Minibinder design against a glycosyl-hydrolase 97 domain protein

This site mixes nonpolar side chains, charged groups and exposed backbone across helices, strands and loops. A binder has to fit that uneven surface while compensating any polar group it separates from water. The target is a bacterial glycosyl-hydrolase 97 C-terminal oligomerisation domain-containing protein, and the binder is an 83-residue minibinder.

Target sequence: MHFAERRGDTTWAHQIASFAIFDSPLLTMAAHPQAVLDNPAADVIKSIPAVWDETIVLPVSGIGELAIFARRTGEVWFLAAMCGPRARTIQVPLSFLGNAQYKASLVRDDKQKADAVVLENKTVQRSDSLTIEMTDGGGFVGRFVAWASRP

Starting binder sequence: SKIEEAKKLVKKVKNLKDYAKTVSILFEYLMDFYLDGDKKKADEIKDIFRDFLKDLEDYFEEAKKNQEAYAILLKYVFLVMYN

Co-folded model of the target and the binder:
Amino acid sequence: MHFAERRGDTTWAHQIASFAIFDSPLLTMAAHPQAVLDNPAADVIKSIPAVWDETIVLPVSGIGELAIFARRTGEVWFLAAMCGPRARTIQVPLSFLGNAQYKASLVRDDKQKADAVVLENKTVQRSDSLTIEMTDGGGFVGRFVAWASRP
Amino acid sequence: SKIEEAKKLVKKVKNLKDYAKTVSILFEYLMDFYLDGDKKKADEIKDIFRDFLKDLEDYFEEAKKNQEAYAILLKYVFLVMYN
């Protein structure tokens, strides 16, 4: 692992994921103002809290290769990934979710343009898995909000 | 100064807990210098940080047993790799 050598640039999805992964989200956002300003994922970005109630490091993580965390604030979950220099496609079980239907707002890498994102919205539940495709230096964010008809 | 504090902190590391805490502090100092626009001091912190991370593999086995420290190392190593 060549931790001491600088790699290339990160994608917008990686930078947005860093807002949910690092301990100082306001400082991290101030360091990446273009990823915040005029970003189509602004709704997800603005909802990232300063404090988390629970953090789970997903086991597919590896130092210098992939950092992927599930974090909870109240009943809202975020799944955030920073991908290292090797592009990856991973399968992530959503078993960290509660027993409810969730509206998922997904922010994915754009394979054609590093300074862009692909947004996806869908309904999921804890028995589902997500396929996450990330470019080198890429990332992913998903916000999961329990649907109003849950018990 | 934050540069002198950083140099003292890296020398005081005795265990994984100290190591992970020091990584987090180095990140905060780096971000402080970035926000101040002090590129020269930011570069000095990056050099200290990069040199400090040479010892990272010594802590891998211990880190597997401490999720809090592992999470810190997972996230902040990327800072050095991409900055």

All structures and outcomes here are computed predictions, and real binding may differ. Each variant is made from, and compared with, the best design so far, called the incumbent.

1. F60M with F78L is favored by the calculation and becomes the incumbent. The starting design has no reliable placement on the target. Now binder Met60, in helix 3, rests against target Phe3 and Ile63, while Leu78, in helix 4, fits against target Gly64, Leu66, Ala67 and Met82. Slimmer side chains may settle where rigid rings cannot, but neither substitution can be credited alone.

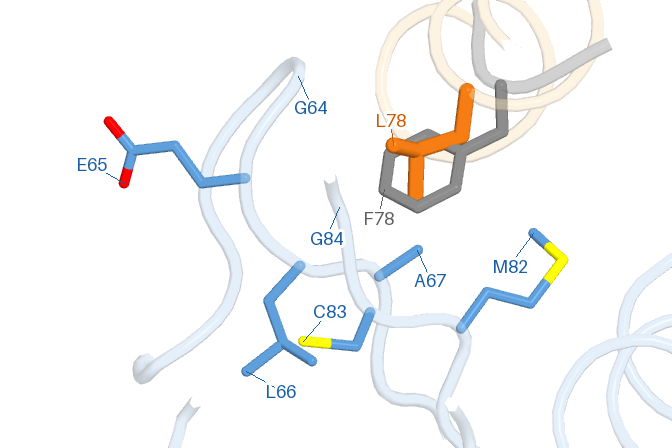
F78L is shown with the old side chain in gray, the new one in orange and target residues, including Gly64, Leu66, Ala67 and Met82, in blue. Here and below, any dashes link polar atoms that lie close in one sampled model; the text counts only contacts that most of the models share.

2. L53F with Y82H scores far below the incumbent and is dropped. Binder Leu53, in helix 3, only grazes target Phe3, whereas Tyr82, in helix 4, lies against target Arg7, Gly8, Thr10, Gly84 and Gly137 and hydrogen-bonds to the Gly84 backbone. The variant cannot be placed reliably. The shorter histidine may miss that bond, although the bulkier Phe53 could also be responsible.

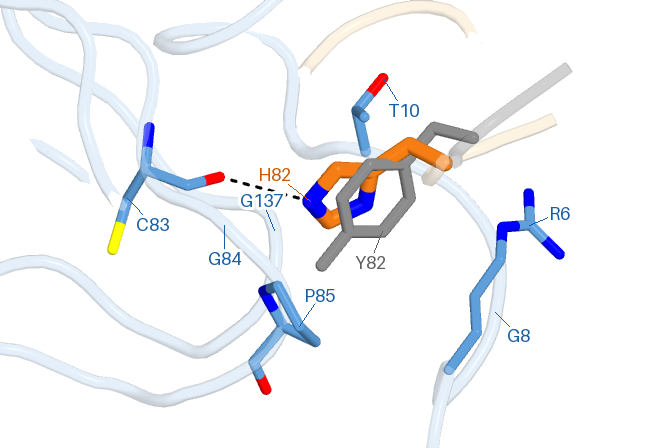
Y82H is shown with target Gly8, Thr10, Gly84 and Gly137.

3. L56A is predicted to be neutral, so the incumbent stays. Alanine at this helix 3 position touches target Phe3 as leucine does, suggesting that the larger side chain adds little. Binder Glu57 also reaches target Phe3, and binder Lys75 hydrogen-bonds to the target Ile21 backbone, without net benefit.

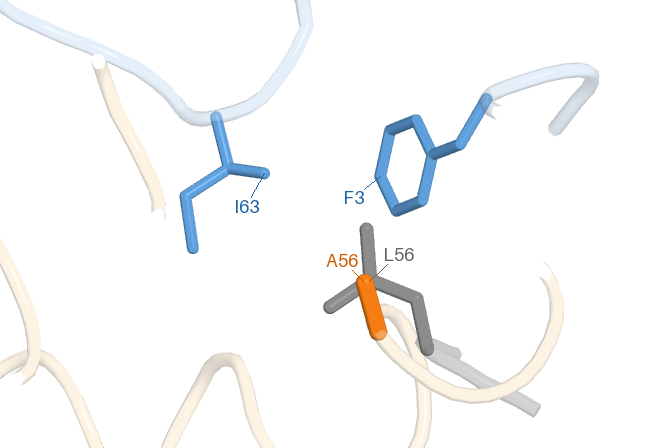
L56A is shown with target Phe3 and Ile63.

4. M81Q scores level with the incumbent and is not kept. Binder Met81, in helix 4, contacts target Phe3, Arg7, Gly64 and Pro85. Glutamine retains the backbone hydrogen bond with Arg7 and adds bonds to Arg7 and the Phe3 backbone, but leaves Gly64 and Pro85. Binder Leu78 also loses target Ala67. Polar gains may offset lost packing.

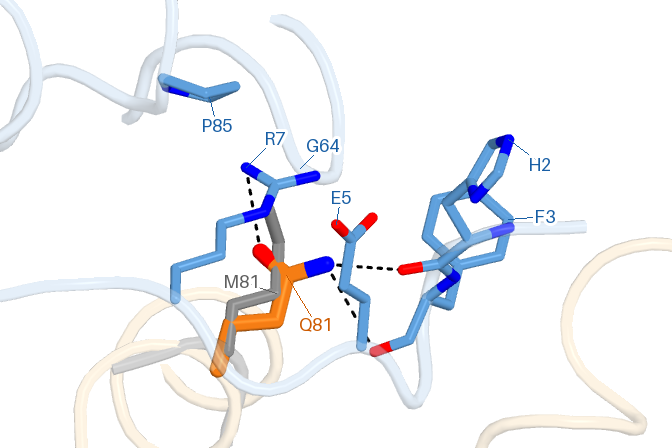
M81Q is shown with target Phe3, Arg7, Gly64 and Pro85.

5. L79W is predicted to be beneficial and is carried forward. Both side chains sit against target Phe22 from helix 4. The partner is unchanged, so a plausible inference is that the broad indole covers the aromatic ring more fully than leucine does.

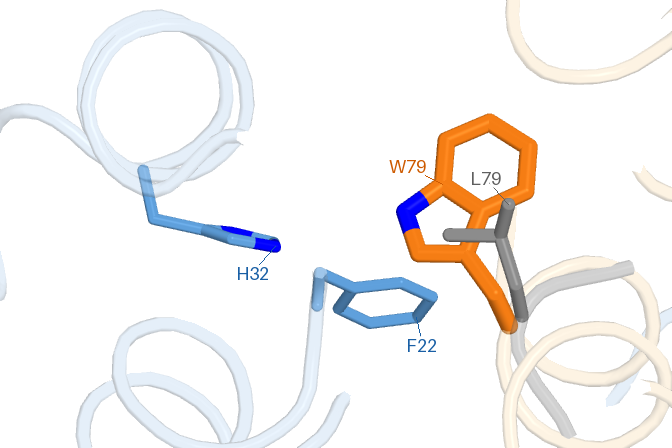
L79W is shown with target Phe22 and His32.

6. The calculation disfavors K75V, and lysine stays. Binder Lys75, in helix 4, lays its hydrocarbon stem along target Ile21 and Phe22 and forms a salt bridge with Asp23. Valine keeps the nonpolar contacts and adds target Phe69, while binder Leu74 loses Phe69. The missing charge pair is the likeliest cost.

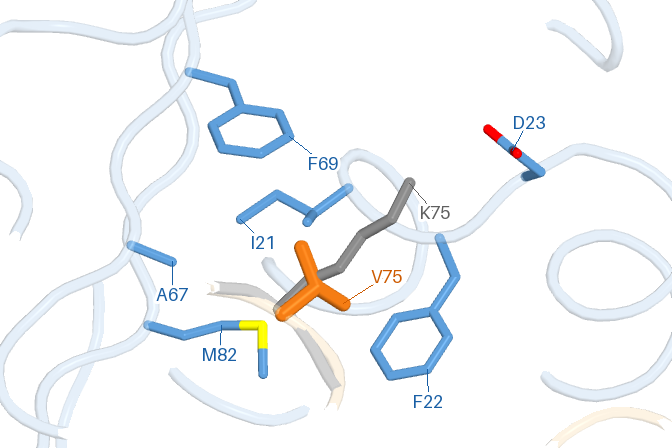
K75V is shown with target Ile21, Phe22, Asp23 and Phe69.

7. A63L leaves the prediction essentially unchanged and is not adopted. In helix 3, leucine turns alanine's marginal contact with target Ile63 into fuller packing. Binder Arg50 and Lys54 also reach target Ala4, and binder Glu57 hydrogen-bonds to the target Met1 backbone. These extra contacts bring no evident advantage.

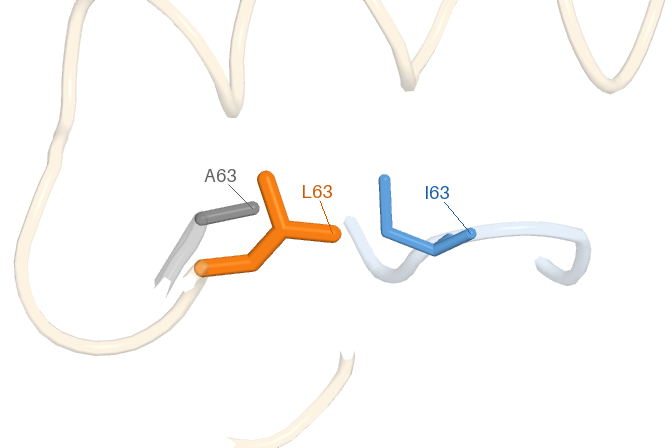
Binder substitution A63L is shown with target Ile63.

8. With E57F and Y82T, the binder is predicted to bind more weakly, and neither is kept. Position 57, in helix 3, has no persistent target contact before or after. Binder Thr82 touches target His14, Gly84 and Pro85 but gives up Gly8, Asp9, Thr10, Gly137 and the Gly84 hydrogen bond. Threonine probably lacks tyrosine's reach, though its effect is not isolated from that of Phe57.

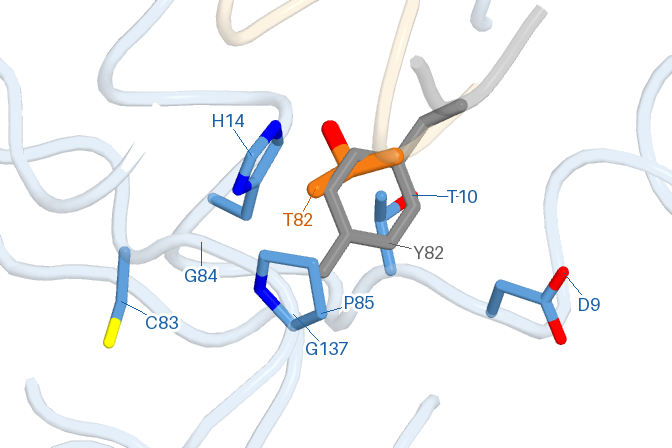
Y82T is shown with target Thr10, His14, Gly84 and Pro85.

9. L74N is strongly disfavored and is discarded. Binder Leu74, in helix 4, nestles against target Ser61, Gly62, Ile63 and Phe69, whereas the variant has no dependable bound arrangement. Asparagine is fairly close to leucine in size, which suggests a penalty for burying a polar amide in this patch.

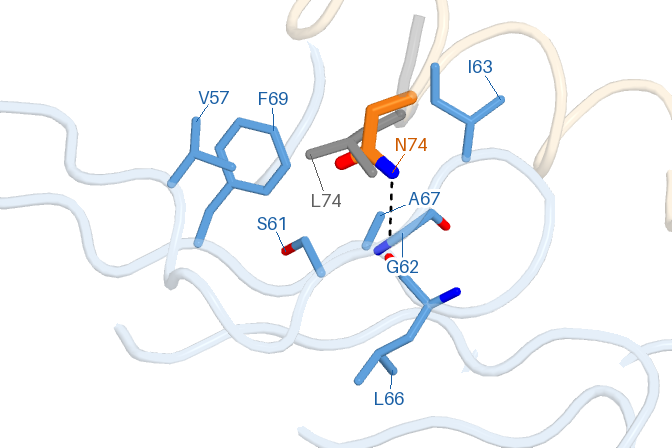
L74N is shown with target Ser61, Gly62, Ile63 and Phe69.

10. L56V with V77Y scores below the incumbent and is set aside. Binder position 56 skims target Ile63 either way. In helix 4, Tyr77 keeps valine's contact with target Ile63 and adds Gly64, but binder Met81 loses target Gly64 and Pro85, and binder Tyr82 loses target Thr10. The ring may displace its neighbors, outweighing a new hydrogen bond from binder Asn83 to target His14. A contribution from L56V cannot be excluded.

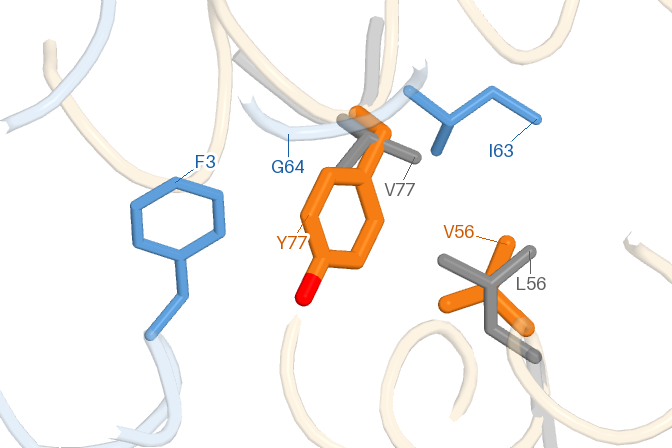
V77Y and L56V are shown with target Phe3, Ile63 and Gly64.

11. M60E scores above the incumbent and replaces it. Glutamate makes less contact with target Ile63 than methionine does, while binder Leu56 closes onto Ile63 and binder Leu74 gains target Ala67. The helices may seat better as a result, but the glutamate's own contacts do not explain the gain.

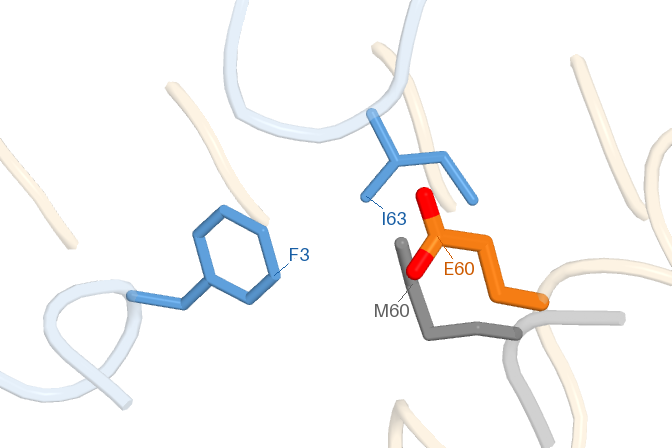
M60E is shown with target Phe3 and Ile63.

12. L73Q is predicted to be strongly deleterious, so leucine remains. Both residues touch target Ile63 from helix 4, and the variant even gains a hydrogen bond from binder Lys75 to the target Ile21 backbone. The contacts do not account for so large a loss, though dehydrating an amide against isoleucine may contribute.

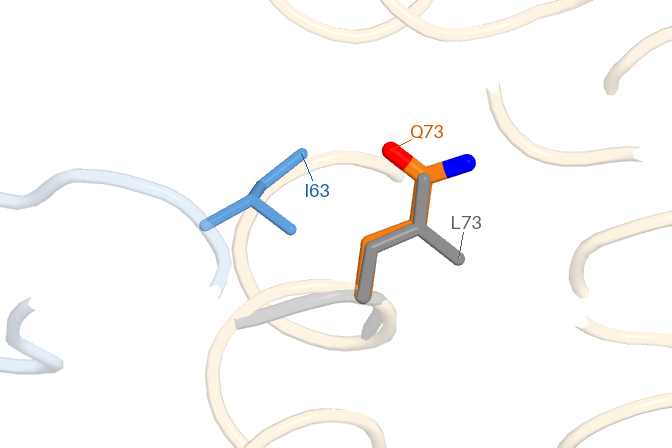
L73Q is shown with target Ile63.

13. L78A with M81V falls far below the incumbent in the calculation and is rejected. Binder Leu78 covers target Gly64, Leu66, Ala67 and Met82, and binder Met81 spans target Gly64 and Pro85. With both shortened, no convincing complex emerges. An underfilled interface is a reasonable explanation, but each substitution's share is unknown.

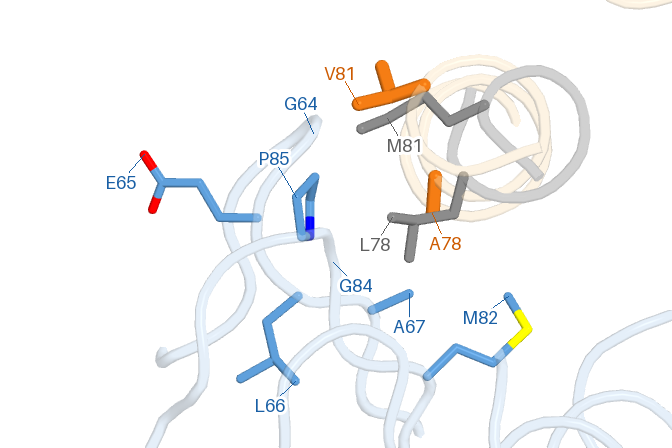
M81V and L78A are shown with target Gly64, Leu66, Ala67, Met82 and Pro85.

14. The calculation is indifferent to E57D, and glutamate is retained. Neither acid holds a lasting target contact from this helix 3 position, so shortening the side chain while preserving its charge would be expected to matter little.

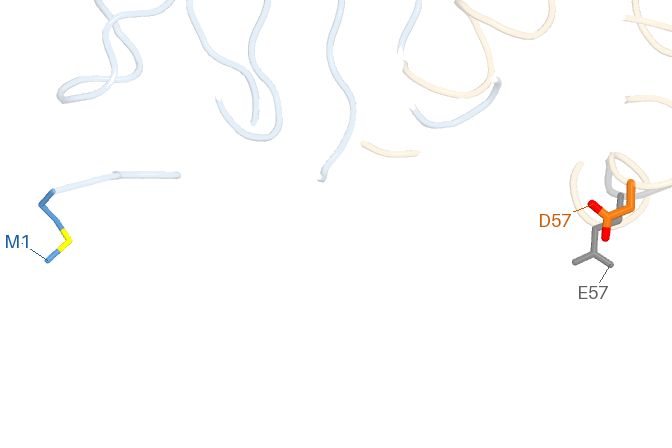
E57D is shown with target Met1.

15. The K75L variant is predicted to bind far more weakly and is dropped. Binder Lys75 contacts target Ile21 and Phe22 and pairs with Asp23, while the leucine variant finds no reliable placement. Valine and leucine both remove the charge, supporting a role for the salt bridge. Why leucine fares worse is unclear.

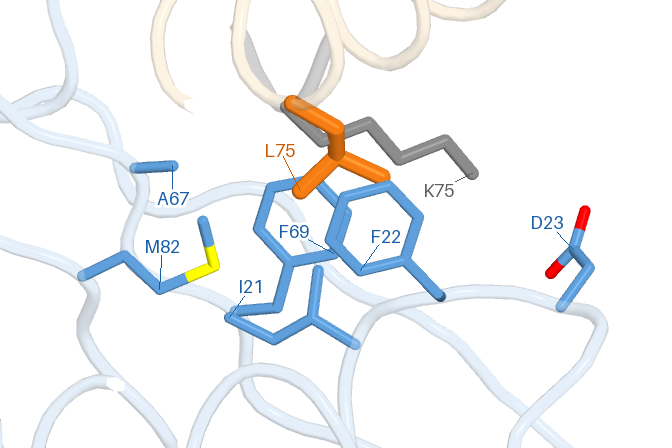
K75L is shown with target Ile21, Phe22 and Asp23.

16. L56A, made on the current incumbent, is favored and is kept. Alanine largely withdraws from target Ile63, while binder Glu60 settles against that residue and hydrogen-bonds to its backbone. Binder Gln67 also gains a bond to the target Val57 backbone. The same substitution is neutral in variant 3, which has Met60 and Leu79, so the freed space may help only in the newer context, perhaps by admitting Glu60.

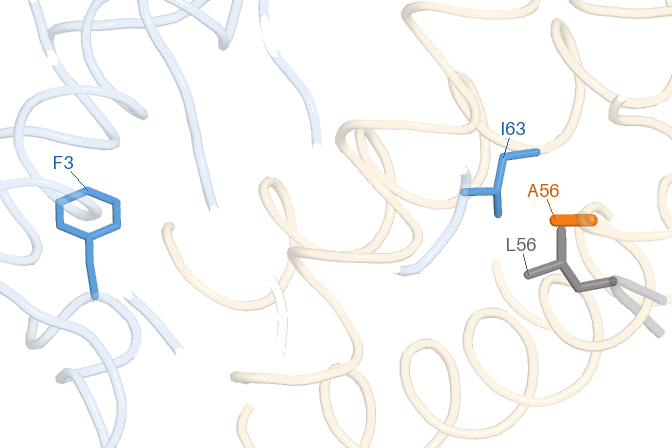
L56A is shown beside target Phe3 and Ile63.

Variant 16 is the best design overall, carrying L56A, F60E (by way of methionine), F78L and L79W. It scores far above the start, and its interface is predicted with confidence.

Final binder sequence: SKIEEAKKLVKKVKNLKDYAKTVSILFEYLMDFYLDGDKKKADEIKDIFRDFLKDAEDYEEEAKKNQEAYAILLKYVLWVMYN

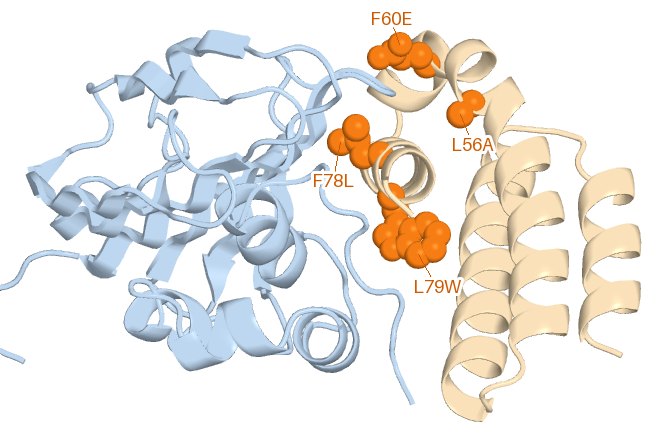
The whole final complex is shown with the target in pale blue, the binder in pale orange and side chains that differ from the start as orange spheres.

The predictions favor an interface carried by binder helix 4. Nonpolar Leu73, Leu74 and compact Val77 surround target Ile63. Binder Leu78 fills the patch at target Leu66, Ala67 and Met82, and binder Trp79 offers a large aromatic face to target Phe22. Binder position 81 accepts methionine or the similarly long glutamine.

The favored polar contacts are specific: binder Lys75 pairs with target Asp23, and binder Tyr82 reaches the target Gly84 backbone. On helix 3, the preferred combination is a small residue at 56 with glutamate at 60, while aspartate at 57 or leucine at 63 makes little difference. The calculation argues against amides at binder positions 73 and 74 and against nonpolar replacements for Lys75. Less certainly, because the evidence comes from paired substitutions, it also disfavors a bulky ring at 77, shorter residues at 82, and trimming 78 and 81 together.